Scientist: What surface does this minibinder cover on its target, a bacterial HxlR family transcriptional regulator?

The target sequence is MAQRDQATEPSTALVADVFARDCASRAVFDDVTSKWASLALLALLDGRTRFNALRRRVDGVSEKMLSQNLRTLESDGLIIRDVIDVIPARVEYELTPLGREVAGHLRALADVLETAVTD

The starting binder is SEYDRAMHKHQLYKEAYRLANELIRALEGVIAERGGGLEEIRRLAAMLKDIAAFFQSRIELYERILARLSN

Co-folded model of the target and the binder:
Amino acid sequence: MAQRDQATEPSTALVADVFARDCASRAVFDDVTSKWASLALLALLDGRTRFNALRRRVDGVSEKMLSQNLRTLESDGLIIRDVIDVIPARVEYELTPLGREVAGHLRALADVLETAVTD
Amino acid sequence: SEYDRAMHKHQLYKEAYRLANELIRALEGVIAERGGGLEEIRRLAAMLKDIAAFFQSRIELYERILARLSN
């Protein structure tokens, strides 16, 4: 429930800080690529979800970034991609058992981070 | 109170550290089982190690703060 608006505007400055290597705050706030993958996994805890519904839940992510992250998550065995229809193309995603375990850990961590940052 | 807020932060960062390490261990288990590839899993594990180090530094900070507030 608390995940709805979490990552609406990833900072370009934070992405640049990842490559600067000396910024300790980079480790807390996100790598843009891992952020989108993490948010997608969290969104899929609610069940099978179509691509466009995922895009709406991961506010601020581009279609290209989400598609790339989902392909990587599928390749890693964290999600299953299911083609429901070909014309028009309709694809759904769901967590594998491993993906559900990873997403559950991410949810617990995200809840603590939201509390620690907002205090 | 300042002490209560520092104690709360200390406990939050300790829990965050524990959760990050549990996730790291799960991801490393997958890496060990499957070997090559796993680009996103490897990237996440590397990031989480940096995050865990940050949590450890925050734990140490709040331990020092609590020690000062106890004197």
């Amino acid at each position: 429930m608390a995940q709805r608006d979490q990552a609406t505007e990833p900072s370009t400055a934070l992405v640049a800080d990842v490559f600067a290597r000396d910024c300790a705050s980079r480790a807390v706030f996100d790598d843009v690529t891992s952020k989108w993958a993490s948010l997608a996994l969290l969104a899929l805890l609610d069940g099978r979800t179509r691509f466009n519904a995922l895009r709406r839940r991961v506010d601020g992510v581009s279609e290209k970034m989400l598609s790339q992250n989902l392909r990587t998550l599928e390749s890693d065995g964290l999600i299953i991609r299911d083609v429901i229809d070909v014309i028009p193309a309709r694809v759904e995603y769901e967590l594998t058992p491993l993906g559900r375990e990873v997403a559950g850990h991410l949810r617990a961590l995200a809840d603590v981070l939201e509390t620690a940052v907002t205090d | 109170s300042e002490y209560d807020r520092a104690m709360h932060k200390h406990q939050l960062y300790k829990e965050a550290y524990r959760l990050a390490n549990e996730l790291i261990r799960a991801l490393e288990g997958v890496i060990a089982e499957r070997g090559g590839g796993l680009e996103e899993i490897r990237r996440l594990a590397a990031m989480l190690k940096d995050i865990a180090a940050f949590f450890q530094s925050r734990i140490e900070l709040y331990e020092r703060i609590l020690a000062r507030l106890s004197n």

Colleague: A largely helical surface, with a hydrophobic stretch from target Leu98 to Ala116 and a loop carrying Asp76. The structures and outcomes are all predictions, with no experimental measurements behind them.

Scientist: Could mutating binder Val30 to Glu, in helix 1, weaken the interaction?

Colleague: Yes, it is predicted to. Valine rests against target Leu98, and the variant has no reliable pose, perhaps because a charge suits that greasy neighbour poorly.

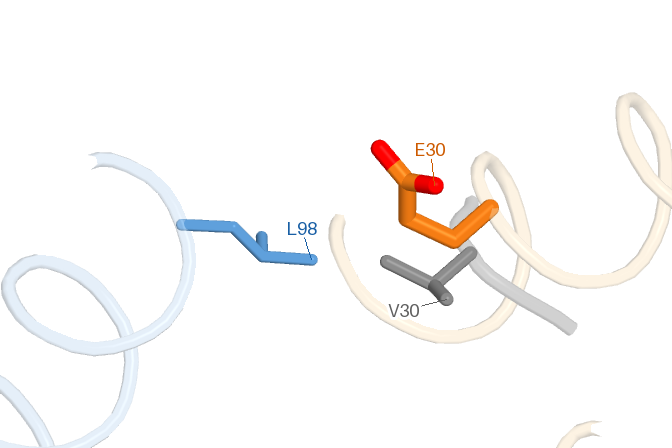
Val30 to Glu beside target Leu98, with the old side chain gray, the new orange and the target blue. The close-ups each come from a single predicted structure, whose polar contacts are dashed; a bond that most other predictions lack is treated as absent in the text.

Scientist: What is your best estimate for Ala16 to Thr, in the same helix?

Colleague: Weaker binding, by this prediction. Alanine grazes target Leu109 and Val112. Threonine leaves the pose uncertain, and may be too large or polar here.

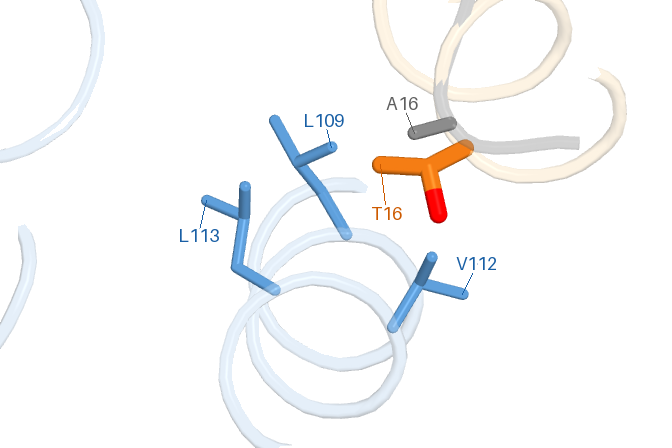
Ala16 to Thr, overlaid on the earlier pose, near target Leu109, Val112 and Leu113.

Scientist: Is Ala16 to Leu bad news?

Colleague: Yes, predicted binding suffers, again without a dependable pose. Since leucine is hydrophobic, limited room would better explain both results.

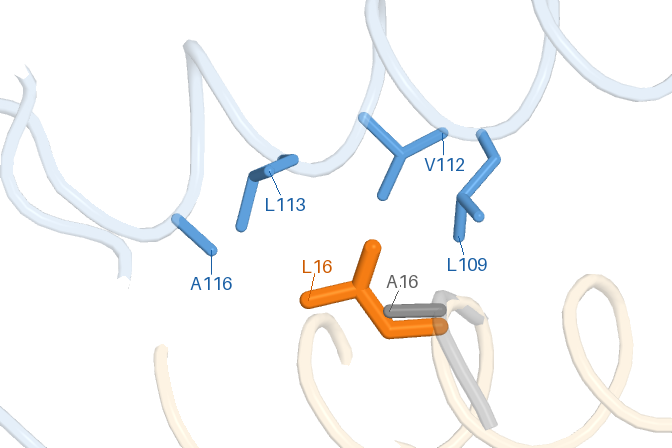
Ala16 to Leu near target Leu109, Val112 and Leu113.

Scientist: If Ile41 to Asn, in helix 2, were the only difference, would binding hold?

Colleague: No, it is expected to decrease. Isoleucine lies against target Asp76 and Leu78, its backbone hydrogen-bonding to Asp76. Asparagine gives no convincing pose, possibly for lack of that nonpolar packing.

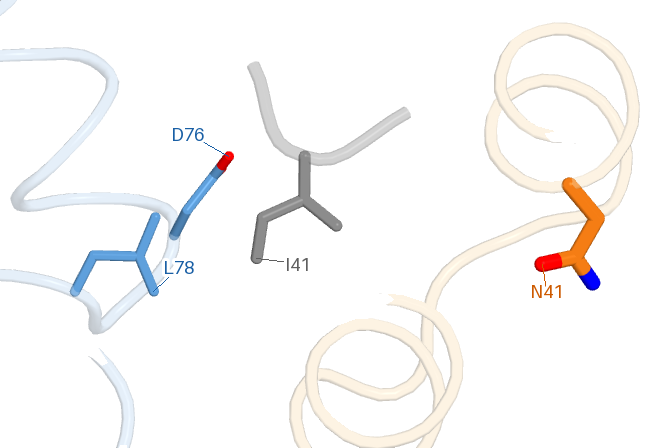
Ile41 to Asn, overlaid on the earlier pose, near target Asp76 and Leu78.

Scientist: Could Leu23 to Ala, in helix 1, weaken the interaction?

Colleague: Yes, the prediction is weaker. Leucine meets target Val102, His105 and Leu106, and trimming it leaves the placement uncertain, so this design may rely on that packing. The start remains the incumbent, our best so far.

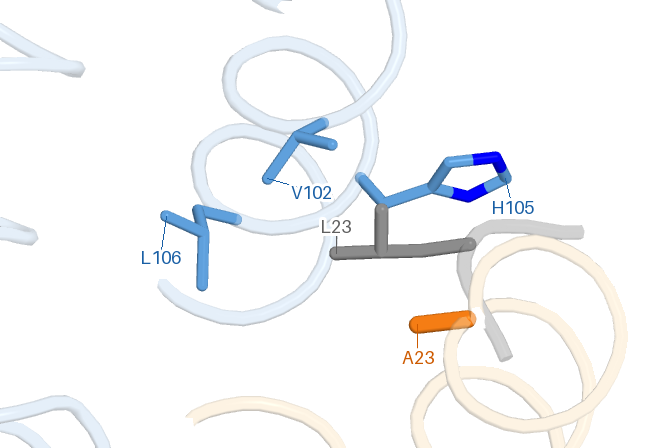
Leu23 to Ala near target Val102, His105 and Leu106.

Scientist: Would you estimate that Phe55 to Ile, in helix 2, strengthens, weakens or preserves binding?

Colleague: Strengthens it greatly, as computed. Phenylalanine touches target Leu109 and Leu113, isoleucine only Leu113. However, binder Glu15, Ala16 and Leu19 gain contacts with target Val112, Leu113 and Leu109, respectively. Removing the ring may let helix 1 settle closer. This becomes the incumbent.

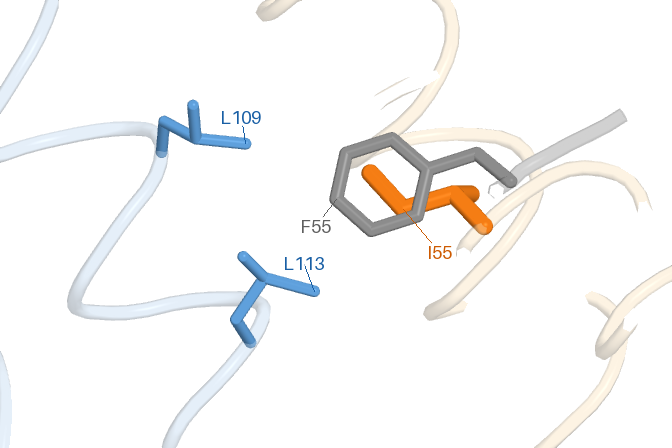
Phe55 to Ile near target Leu109 and Leu113.

Scientist: Is Leu38 to Thr, in the binder's loop, bad news?

Colleague: Yes, modelled binding suffers badly. Leucine leans on target Asp76; threonine adds hydrogen bonds to it and touches target Thr72. But the binder shifts, and its Glu39 and Glu40 lose their backbone hydrogen bonds to Asp76, which may outweigh the gains.

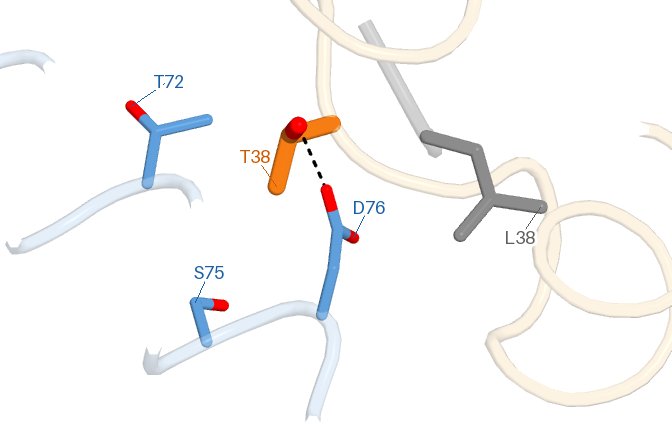
Leu38 to Thr near target Thr72, Ser75 and Asp76.

Scientist: With Leu27 to Phe as the incumbent's only change, would binding stay the same?

Colleague: No, it is predicted to fall sharply. This helix 1 leucine only brushes target Val102. Phenylalanine makes fuller contact, but binder Leu12 loses target Val112, and binder Arg34 its hydrogen bond to target Asp76. The ring may wedge the helix away.

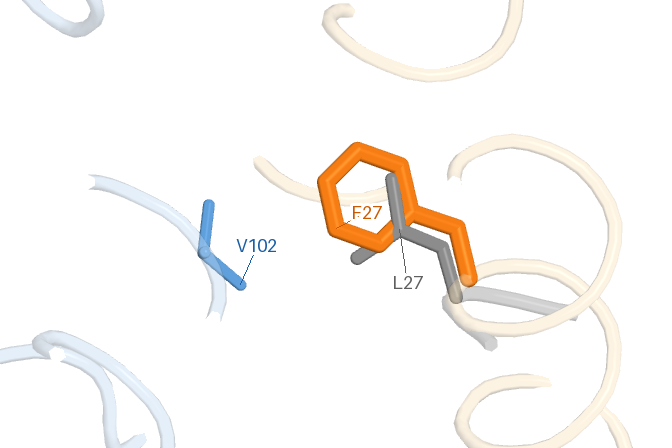
Leu27 to Phe near target Val102.

Scientist: Could Leu44 to Tyr, in helix 2, weaken the interaction?

Colleague: Yes, a large loss is expected. Leucine contacts target Leu106, whereas tyrosine touches and hydrogen-bonds to target Ser38. The binder moves, and its Glu40 loses target Ala37 and Leu73, suggesting the ring is too bulky.

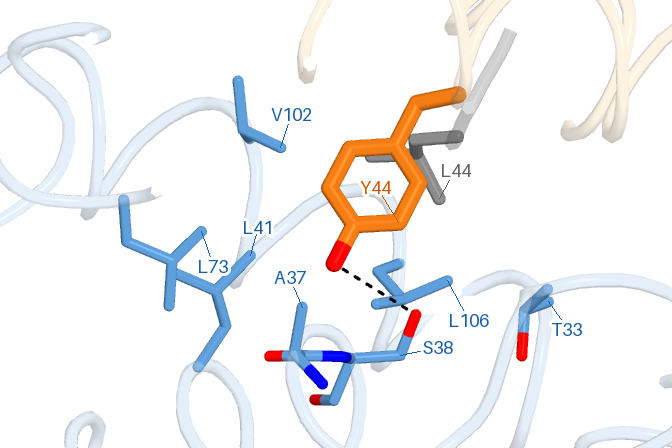
Leu44 to Tyr near target Ala37, Ser38, Leu73 and Leu106.

Scientist: What is your estimate for Leu23 to Ala, now with Ile55 present?

Colleague: Stronger binding, by this prediction. Alanine keeps target His105 but gives up Leu106, and binder Leu12 loses target Val112. In exchange, binder Ala26, Leu27 and Leu48 reach target His105, Val102 and Leu106, respectively. Ile55 reverses this mutation's effect, perhaps by seating the binder so that neighbours can close in. The new incumbent carries both.

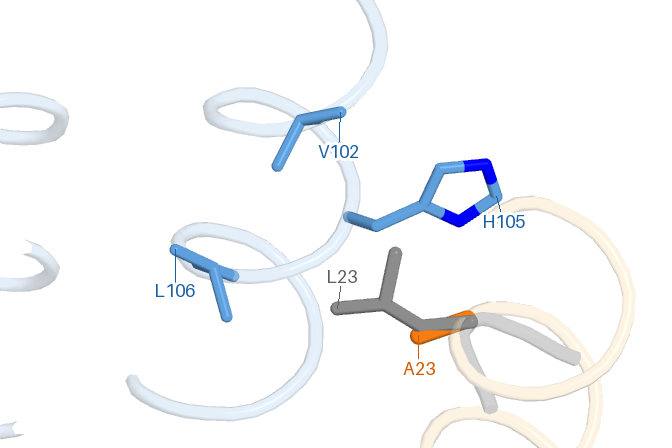
Leu23 to Ala beside target Val102, His105 and Leu106.

Scientist: Is Leu12 to Tyr, in helix 1, bad news?

Colleague: Yes, predicted binding drops steeply. Leucine sits against target Thr115 and Ala116. Tyrosine yields no trustworthy pose, so crowding is only a guess.

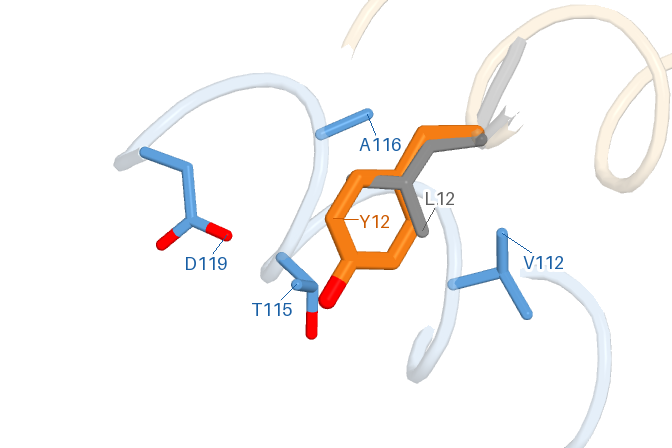
Leu12 to Tyr, overlaid on the earlier pose, near target Thr115 and Ala116.

Scientist: If Glu39 to Pro were the only difference, would binding remain the same?

Colleague: Yes, about the same, as modelled. Proline lacks the backbone NH for glutamate's hydrogen bond to target Asp76 and merely skims it, but binder Glu40 gains packing there. Proline also suits the start of a helix, as here, which may compensate. The incumbent stays.

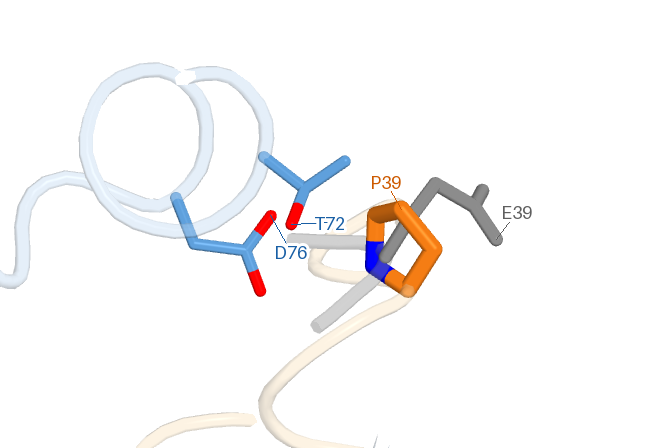
Glu39 to Pro near target Thr72 and Asp76.

Scientist: Could Leu19 to Tyr, in helix 1, weaken the interaction?

Colleague: Yes, that is the prediction. Both side chains meet target Ala108, Leu109 and Val112, so the contacts don't explain this trial.

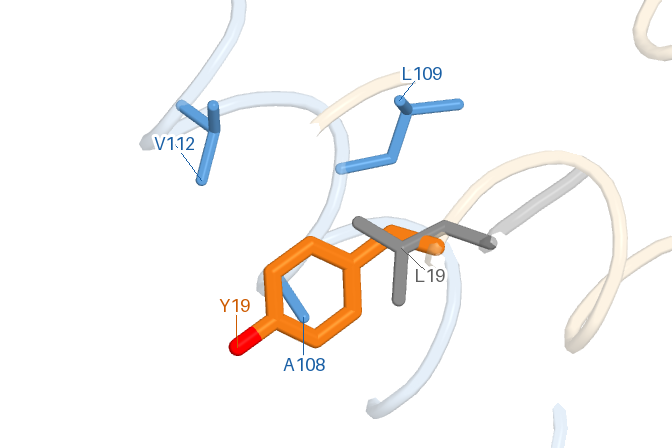
Leu19 to Tyr near target Ala108, Leu109 and Val112.

Scientist: Which way would you estimate Ile41 to Arg goes?

Colleague: Toward weaker computed binding. Arginine keeps the contacts with target Asp76 and adds a hydrogen bond to its backbone, but loses target Leu78. Among other rearrangements, binder Val30 leaves target Leu98. As with asparagine, polarity seems a poor substitute for hydrophobic packing.

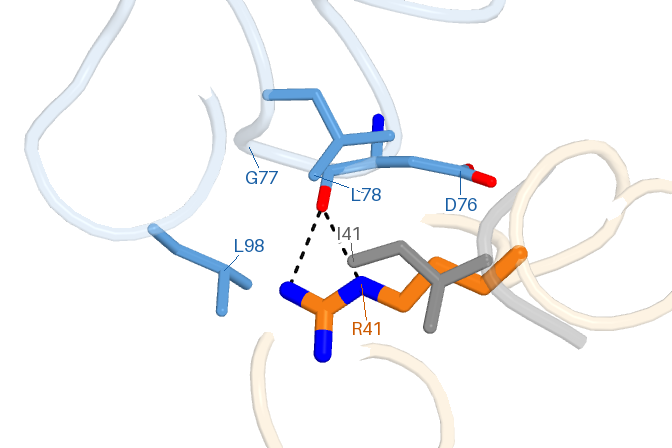
Ile41 to Arg near target Asp76, Leu78 and Leu98.

Scientist: Is Tyr13 to Val, in helix 1, bad news?

Colleague: Yes, expected binding suffers greatly. Tyrosine spans target Leu113 and Ala116. Valine gives no clear pose and may be too short to cover them.

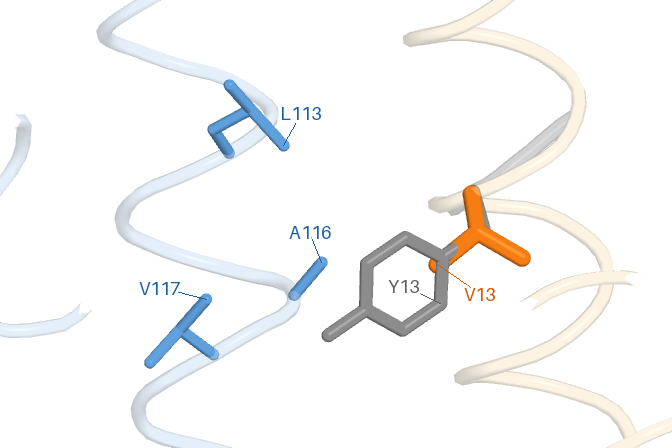
Tyr13 to Val, overlaid on the earlier pose, near target Leu113 and Ala116.

Scientist: With only Arg34 to Lys, late in helix 1, would binding hold?

Colleague: Yes, it is predicted to stay similar. In the incumbent, arginine hardly reaches target Asp76 and Leu98, so probably little is lost when lysine makes no lasting contact. Arg34 stays.

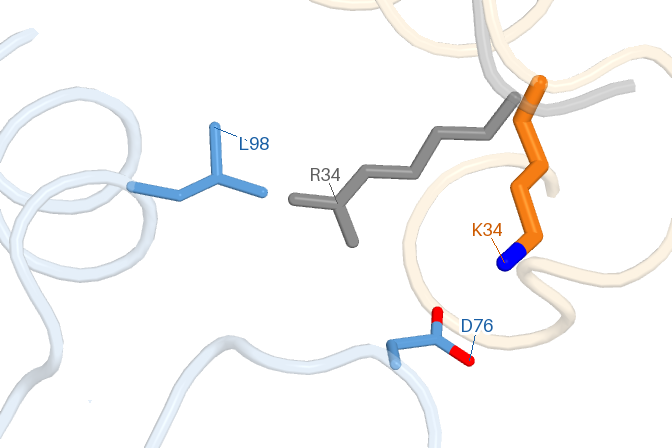
Arg34 to Lys near target Asp76 and Leu98.

Scientist: Could Glu40 to Met, in helix 2, weaken the interaction?

Colleague: Unlikely; it is predicted to strengthen it. Methionine keeps glutamate's contacts with target Ala37 and Leu73 and the backbone hydrogen bond to Asp76, while adding target Thr33 and Thr72. A flexible, uncharged chain plausibly suits this partly nonpolar patch beside an aspartate. The mutation is kept.

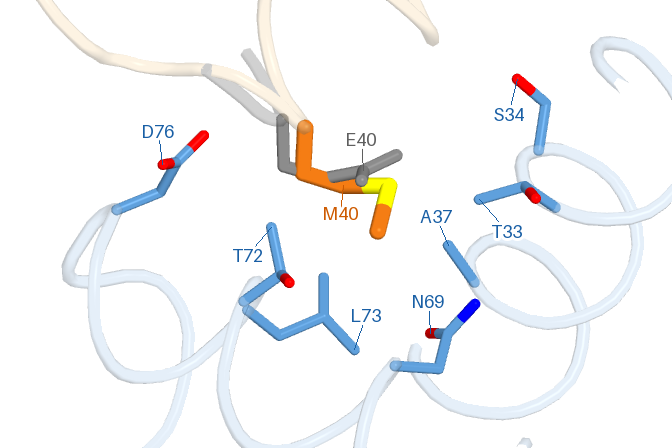
Glu40 to Met near target Thr33, Ala37, Thr72, Leu73 and Asp76.

Scientist: Which design is best overall?

Colleague: The one combining Phe55 to Ile, Leu23 to Ala and Glu40 to Met, with a confidently modelled interface and far better predicted binding than the start.

Its sequence is SEYDRAMHKHQLYKEAYRLANEAIRALEGVIAERGGGLEMIRRLAAMLKDIAAFIQSRIELYERILARLSN

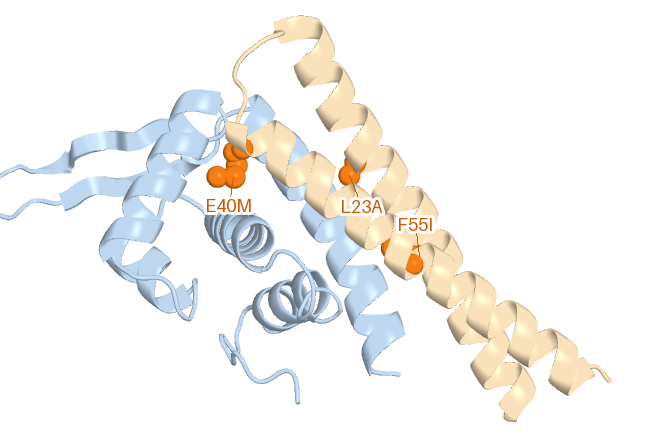
The final complex, with the target pale blue, the binder pale orange and side chains differing from the start as orange spheres.

Scientist: What does this target want from a binder?

Colleague: The predictions favor hydrophobic side chains sized to fit. Along the target's Leu98 to Ala116 stretch, that means binder leucines at 12, 19 and 27, tyrosine at 13, alanine at 16, valine at 30 and isoleucine at 55, with alanine at 23 once Ile55 is present. Around target Asp76, they favor backbone hydrogen bonds from the start of helix 2, with nonpolar Leu38, Met40 and Ile41 on the binder. Binder positions 34 and 39 tolerate lysine and proline, respectively.

They disfavor aromatic rings at binder positions 12, 19, 27, 44 and 55, and polar replacements at 30, 38 and 41, even where these add a hydrogen bond.